# Substitutions in a minibinder against a Stenotrophomonas type III secretion protein

The target is a type III secretion protein from Stenotrophomonas, or possibly one domain of it.

Target sequence: MVHDAMRIAYAPAAYYRPWQALYANANHEQQRWLNGALIRQRRLPMPTSLAPPPELLPRRLIGLWPRLPQVASLMAAARLRDWLPSQRGCAALPPTLHAFMRAGHASQPASVVPAHTDADLADTLLLWGGAEVQALAPQLPSWLSARLSLPFASAPADPARPPTGERADLDLFWTAVTYVEKLS

Starting binder: MIKNLSSEENKKILNEKLKEFIKEARKKGYDAKKVIKRFWKFMGELKKQGFSDDELLSVLEAFIEEYMEK

The two are predicted to dock like this:
């Protein structure tokens, strides 16, 4: 828990989507420079304590942080379940995502769907699901909420996302988290 | 009086910070030559990968901050 919180707080470049390949290929001192640059550029608040938060949601988010992209993609698949089967590339998506998409979720399908683009379907799901995850931000300490967008940060070629500020779907979020944890 | 700082103005400011860092390192008997060479090589690689001037300046500032104190 404290080890995970340290990585989230002090190594944001490790999960910052636009720098993913760069960071993975960087050596130790280059990683430190990238982390420091991102903290300064984004003015990321630092935590006053790395102790586990008492609230369930931030505590669980810290522990599952590396899996957030997978959780987000599953949430998007569930929300876009009426739109996704007609899209080019849908058959190439993972079988575990297809199973989750068709699992009979109580959450309403999205009323707004992605505009047609040449963007990769997996990237569309990631960014749209990222918006679902980012809706959790009001329930988090400021240092966590400030970092929550980094795994889902846009690149120029990325598809448009839904507007921020929609209500969090906690039931769908916890359903997706449980599903991911069962996959081991 | 009020101005919009350009990326070129930011580069000038941070280059002056880097020169000050080199002066301070020499006062403390620290030879920063090899570290600076590795850093400038890395900056060149970042530019090739499409880093903006603002991103590059943030990396330079992080480098200076890491070695300024102590």
């Amino acid at each position: 828990m404290v080890h995970d919180a340290m990585r989230i707080a002090y190594a944001p470049a490790a999960y910052y989507r636009p720098w993913q390949a760069l960071y993975a290929n960087a050596n130790h001192e280059q990683q430190r420079w990238l982390n420091g640059a991102l903290i300064r550029q984004r003015r990321l608040p630092m935590p006053t304590s790395l102790a586990p938060p008492p609230e369930l949601l931030p505590r669980r988010l810290i522990g599952l942080w590396p899996r957030l992209p997978q959780v987000a993609s599953l949430m998007a698949a569930a929300r876009l379940r009426d739109w996704l089967p007609s899209q080019r590339g849908c058959a190439a998506l993972p079988p575990t995502l297809h199973a989750f998409m068709r699992a009979g979720h109580a959450s309403q399908p999205a009323s707004v769907v992605p505009a047609h683009t040449d963007a990769d379907l997996a990237d569309t799901l990631l960014l749209w699901g990222g918006a679902e995850v980012q809706a959790l931000a009001p329930q988090l300490p400021s240092w966590l909420s400030a970092r929550l967008s980094l795994p889902f940060a846009s690149a120029p070629a990325d598809p448009a996302r839904p507007p921020t500020g929609e209500r969090a779907d906690l039931d769908l979020f916890w359903t997706a988290v449980t599903y991911v944890e069962k996959l081991s | 009086m009020i101005k919009n700082l350009s990326s070129e103005e930011n580069k000038k400011i941070l280059n002056e910070k880097l020169k000050e860092f080199i002066k301070e390192a020499r006062k403390k008997g620290y030879d920063a030559k090899k570290v600076i060479k590795r850093f400038w090589k890395f900056m060149g690689e970042l530019k090739k990968q499409g880093f903006s001037d603002d991103e590059l300046l943030s990396v330079l500032e992080a480098f200076i901050e890491e070695y300024m104190e102590k």

All structures and binding effects here come from computation, not experiment.

## Step 1: phenylalanine 51 to leucine, glutamate 55 to aspartate, phenylalanine 63 to asparagine, glutamate 66 to aspartate

Q: Binder Phe51 rests against target Trp19, Leu22 and Leu34, Glu55 grazes Gln41, Phe63 meets Trp33, and Glu66 bonds to Arg32 and Trp33. What does shrinking all four do?

A: Computed binding goes down sharply, so the starting design remains the incumbent, the best so far. No reliable pose emerges to show why.

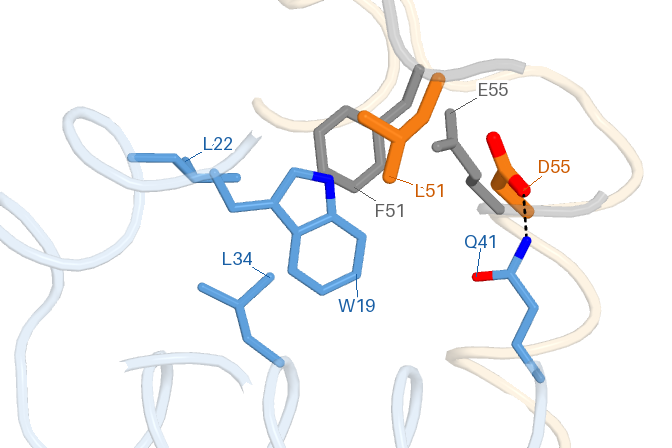
Phenylalanine 51 to leucine and glutamate 55 to aspartate (old gray, new orange), with target Trp19, Leu22, Leu34 and Gln41 (blue). Here and below, any dashes link polar atoms that lie close in one sampled model; the text goes by what most predictions agree on, which may be fewer bonds.

## Step 2: arginine 38 to lysine, glutamate 65 to lysine

Q: Binder Arg38 and Glu65 form salt bridges with target Glu29 and Arg40, respectively. How do lysines compare?

A: The predicted effect is negative. Lys38 keeps its bridge while Lys65 loses contact, making the charge reversal the likelier cause.

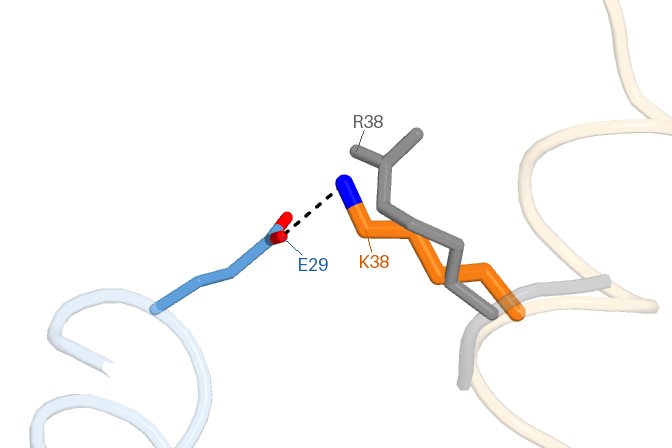
Arginine 38 to lysine, with target Glu29.

## Step 3: glutamate 61 to threonine, phenylalanine 63 to tyrosine, glutamate 66 to tyrosine, tyrosine 67 to phenylalanine

Q: Binder Glu61 and Glu66 pair with target Arg40 and Arg32, Phe63 meets Trp33, and Tyr67 brushes Glu29 and Trp33. What follows?

A: Computed binding goes far down. The pose is uncertain, but removing two acids facing arginines plausibly contributes.

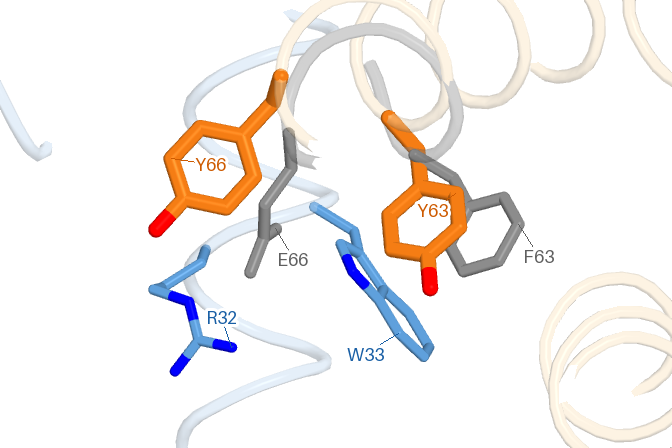
Glutamate 66 and phenylalanine 63 to tyrosine, overlaid on the earlier pose beside target Arg32 and Trp33.

## Step 4: phenylalanine 51 to leucine, glutamate 65 to aspartate

Q: The binder's loop residue Phe51 touches target Trp19, Leu22 and Leu34, and Glu65 pairs with Arg40. Does size matter here?

A: Computed binding is about unchanged, and the incumbent stays. Leu51 retains only Trp19, but Asp65 keeps the bridge, and binder Glu55 now reaches Trp19, perhaps compensating.

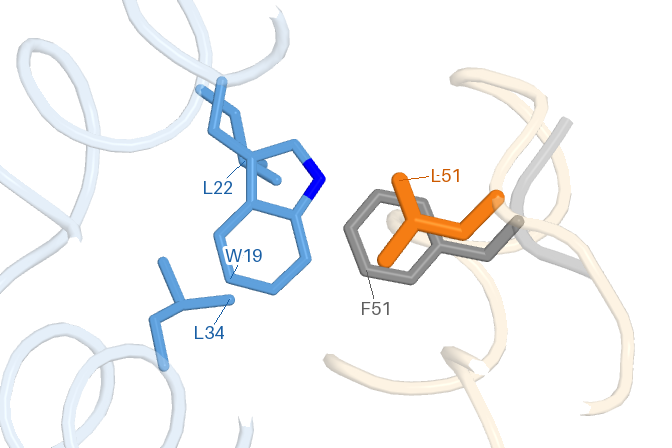
Phenylalanine 51 to leucine, with target Trp19, Leu22 and Leu34.

## Step 5: lysine 3 to aspartate, asparagine 4 to aspartate, serine 58 to tyrosine, glutamate 66 to aspartate

Q: Binder Lys3 and Asn4 lack lasting contacts, Ser58 touches target Ala37, and Glu66 bonds to Arg32 and Trp33. What happens?

A: Computed binding goes up, and all four substitutions carry forward. Tyr58 spans target Ala37, Arg40 and Gln41, while Asp66 keeps both bonds. The ring's wider coverage may explain the gain, though it is not tested alone.

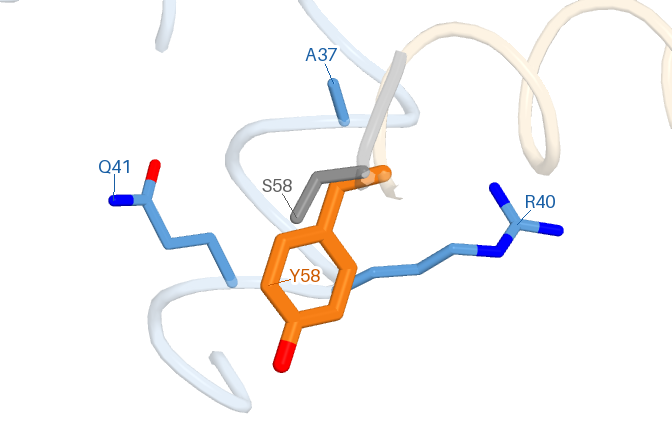
Serine 58 to tyrosine, with target Ala37, Arg40 and Gln41.

## Step 6: tyrosine 58 to valine, glutamate 61 to tyrosine

Q: On the binder's third helix, Tyr58 covers target Ala37, Arg40 and Gln41, and Glu61 pairs with Arg40. What if the ring moves?

A: The predicted effect is strongly negative. Val58 misses Arg40, Tyr61 touches it without a salt bridge, and binder Ala62 leaves target Trp33. A looser hold on Arg40 is probably responsible.

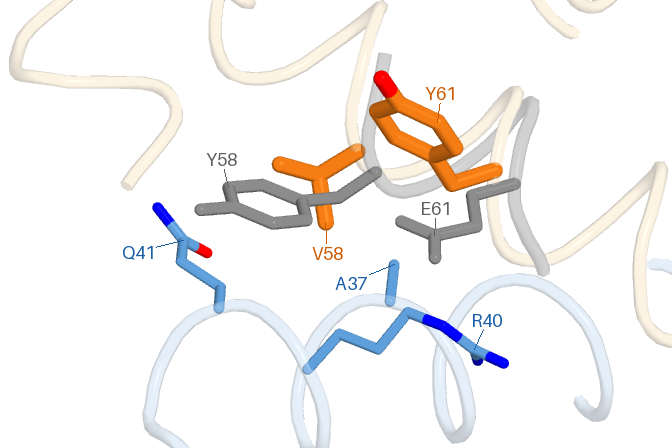
Tyrosine 58 to valine and glutamate 61 to tyrosine, with target Ala37, Arg40 and Gln41.

## Step 7: phenylalanine 51 to tyrosine, glutamate 61 to aspartate, phenylalanine 63 to histidine, glutamate 65 to aspartate

Q: Binder Phe51 touches target Trp19, Leu22 and Leu34, Phe63 meets Trp33, and both glutamates contact Arg40. How do more polar rings and shorter acids fare?

A: Computed binding goes down steeply, with no dependable pose. Burying polar groups against hydrophobic residues may be costly.

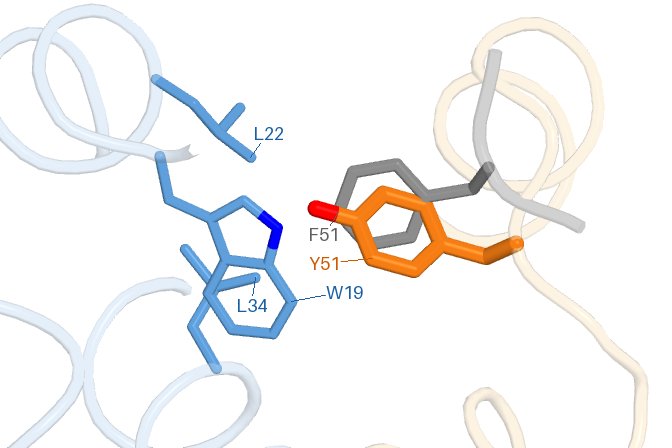
Phenylalanine 51 to tyrosine, overlaid on the earlier pose beside target Trp19, Leu22 and Leu34.

## Step 8: tyrosine 58 to lysine, glutamate 61 to lysine, phenylalanine 63 to tryptophan

Q: Binder Tyr58 and Glu61 lie against target Arg40, and Phe63 against Trp33. What do two positive charges and a bigger ring bring?

A: The predicted effect is large and negative. The binder cannot be placed reliably, so repulsion from Arg40 and crowding at Trp33 remain guesses.

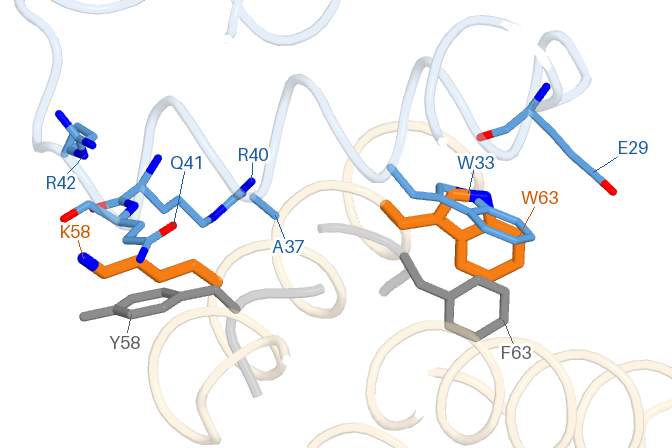
Phenylalanine 63 to tryptophan and tyrosine 58 to lysine, overlaid on the earlier pose near target Trp33, Ala37 and Arg40.

## Step 9: phenylalanine 39 to leucine, phenylalanine 42 to leucine

Q: From the binder's second helix, both rings touch target Trp33, and Phe42 also meets Gln30 and Leu34. Can leucines serve?

A: Computed binding goes down greatly. Both leucines reach Trp33, but Leu42 loses Leu34, the pose shifts, and binder Phe51, Glu61 and Asp66 each lose a contact. One or both rings seem to seat the binder.

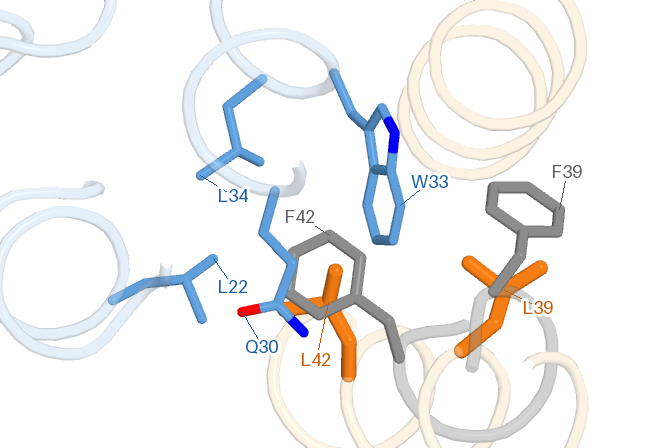
Phenylalanines 39 and 42 to leucine, with target Leu22, Gln30, Trp33 and Leu34.

## Step 10: arginine 38 to glutamine, phenylalanine 39 to leucine, glutamate 61 to arginine

Q: Binder Arg38 and Glu61 pair with target Glu29 and Arg40, while Phe39 meets Trp33. What results?

A: Computed binding goes down. In a different pose, both bridges vanish, Leu39 grazes target Leu22, and Arg61 grazes Gln41. Lost charge pairing probably contributes.

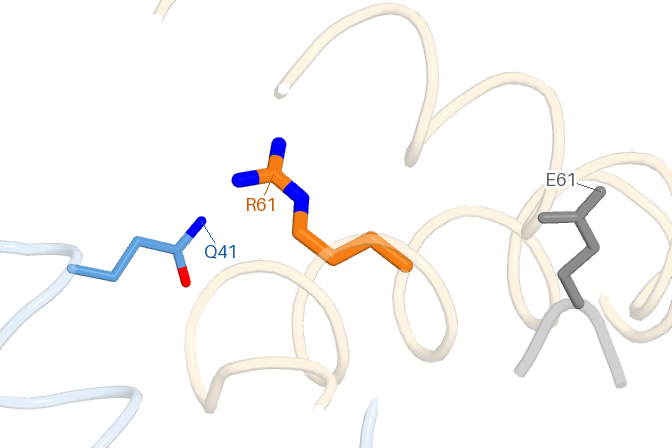
Glutamate 61 to arginine beside target Gln41, with the old binder overlaid on the new pose.

## Step 11: methionine 1 to asparagine, aspartate 54 to serine, tyrosine 67 to lysine

Q: Binder Met1 touches target Arg43, Asp54 has no stable partner, and Tyr67 hydrogen-bonds to Glu29 and touches Trp33. Which way does this go?

A: The predicted effect is positive, giving a new incumbent. Asn1 hydrogen-bonds to Arg43, and binder Lys67 and Asp3 form salt bridges with Glu29 and Arg43. These apparently outweigh the like charges that meet, binder Lys67 near target Arg32 and binder Asp66 near Glu29.

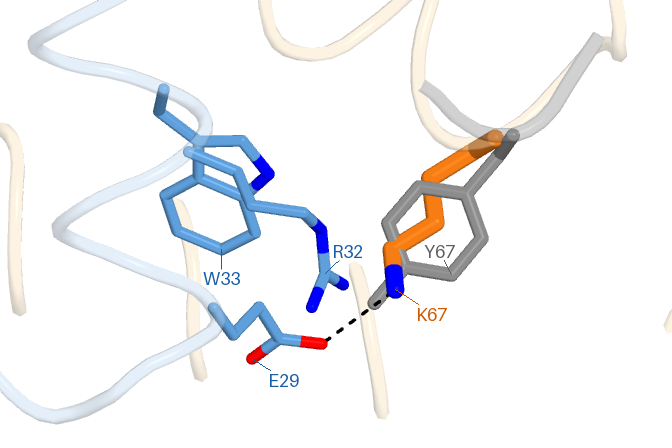
Tyrosine 67 to lysine, with target Glu29, Arg32 and Trp33.

## Step 12: phenylalanine 39 to tyrosine, phenylalanine 51 to methionine, glutamate 55 to lysine, glutamate 65 to phenylalanine

Q: Binder Phe39 meets target Trp33, Phe51 covers the Trp19 patch, Glu55 brushes Gln41, and Glu65 pairs with Arg40. What is the effect?

A: Computed binding goes down heavily. Without a trustworthy pose the cause is unclear, though phenylalanine cannot replace a salt bridge.

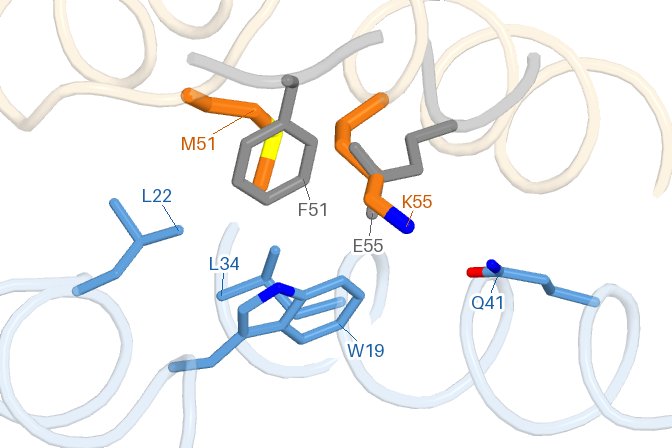
Phenylalanine 51 to methionine and glutamate 55 to lysine, with target Trp19, Leu22, Leu34 and Gln41.

## Step 13: valine 35 to proline, glutamate 55 to methionine

Q: The binder's helical residues Val35 and Glu55 lightly touch target Glu29 and Gln41, respectively. How do their replacements fare?

A: Computed binding goes up, and both join the incumbent. Pro35 makes no lasting contact, while Met55 settles against target Trp19 and Gln41. Methionine likely extends the hydrophobic contact, though proline's share is unknown.

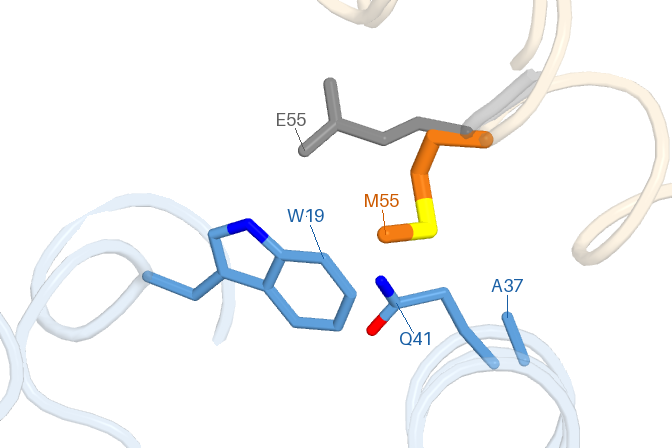
Glutamate 55 to methionine, with target Trp19, Ala37 and Gln41.

## Step 14: aspartate 3 to alanine, phenylalanine 42 to leucine, methionine 55 to isoleucine, glutamate 65 to isoleucine

Q: Binder Asp3 and Glu65 pair with target Arg43 and Arg40, Phe42 touches Gln30, Trp33 and Leu34, and Met55 meets Trp19 and Gln41. What do aliphatic replacements do?

A: The predicted effect is strongly negative. Ile55 keeps its partners, but both bridges disappear and Leu42 trades Trp33 for target Leu22. Contacts gained elsewhere apparently cannot compensate.

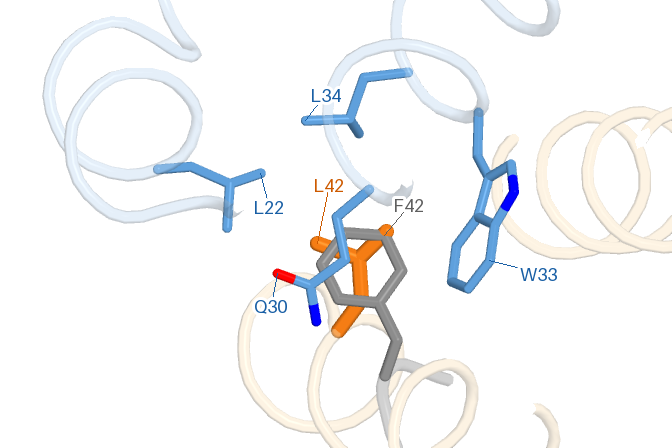
Phenylalanine 42 to leucine, with target Leu22, Gln30, Trp33 and Leu34.

## Step 15: leucine 46 to phenylalanine, valine 59 to phenylalanine, lysine 67 to glutamine

Q: Binder Leu46 touches target Leu22, Val59 touches Ala37, and Lys67 pairs with Glu29. What comes of more bulk and less charge?

A: Computed binding goes far down. Phe46 adds target Trp19, Phe59 adds Trp19, Trp33 and Leu34, and Gln67 hydrogen-bonds to Glu29. Binder Phe51 loses Leu34, so crowding or the missing salt bridge may outweigh the additions.

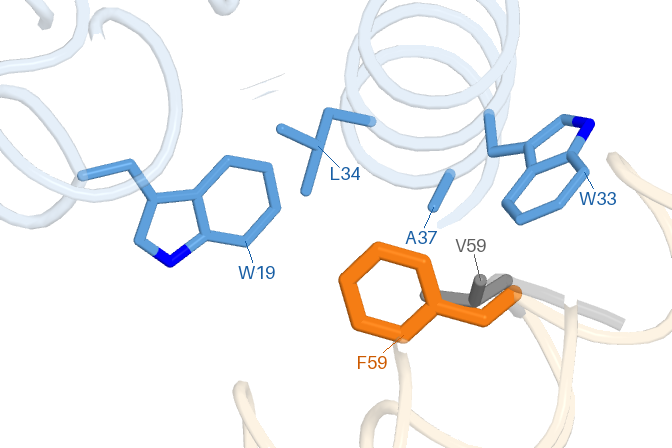
Valine 59 to phenylalanine, with target Trp19, Trp33, Leu34 and Ala37.

## Step 16: phenylalanine 51 to leucine, methionine 55 to isoleucine, tyrosine 58 to glutamine, phenylalanine 63 to leucine

Q: Binder Phe51 and Met55 share target Trp19, Tyr58 covers Ala37, Arg40 and Gln41, and Phe63 meets Trp33. What happens without these rings?

A: The predicted effect is negative. Most partners remain and Gln58 hydrogen-bonds to Arg40, but Leu51 misses target Leu34 and binder Phe39 leaves Trp33, suggesting looser packing.

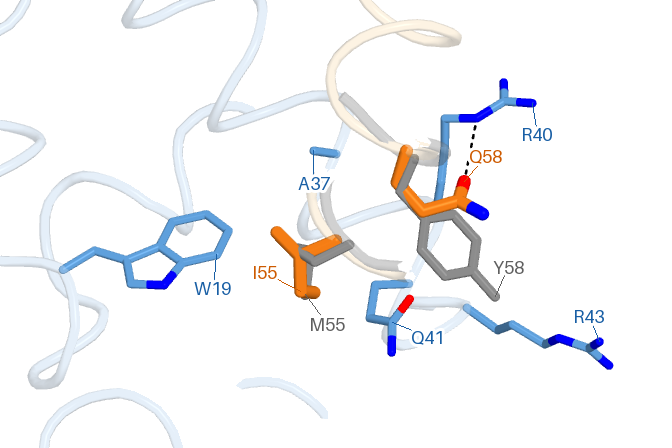
Tyrosine 58 to glutamine and methionine 55 to isoleucine, with target Trp19, Ala37, Arg40 and Gln41.

## What this target wants from a binder

The best design combines steps 5, 11 and 13, and its predicted binding is far better than the starting binder's.

Final binder: NIDDLSSEENKKILNEKLKEFIKEARKKGYDAKKPIKRFWKFMGELKKQGFSDSMLLYVLEAFIEDKMEK

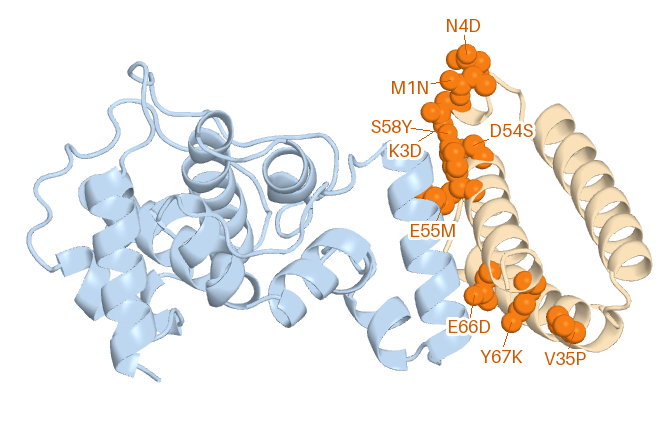
The final complex, with the target pale blue, the binder pale orange and substituted side chains as orange spheres.

The predictions favor a hydrophobic center: binder Phe39, Phe42 and Phe63 around target Trp33, with binder Leu46, Phe51 and Met55 over the target's Trp19, Leu22 and Leu34 patch. Leucine can be tolerated at 51. Beside target Ala37, they favor a broad Tyr58 and a compact Val59.

Around that center they favor complementary charges: binder acids at 61 and 65 for target Arg40, at 66 for Arg32 and at 3 for Arg43, and bases at 38 and 67 for Glu29.

Because substitutions come in groups, each preference is an inference. With that caution, the predictions disfavor removing or reversing these charges, shrinking the rings at 39 and 42, replacing Phe63, and adding bulk at 46 and 59.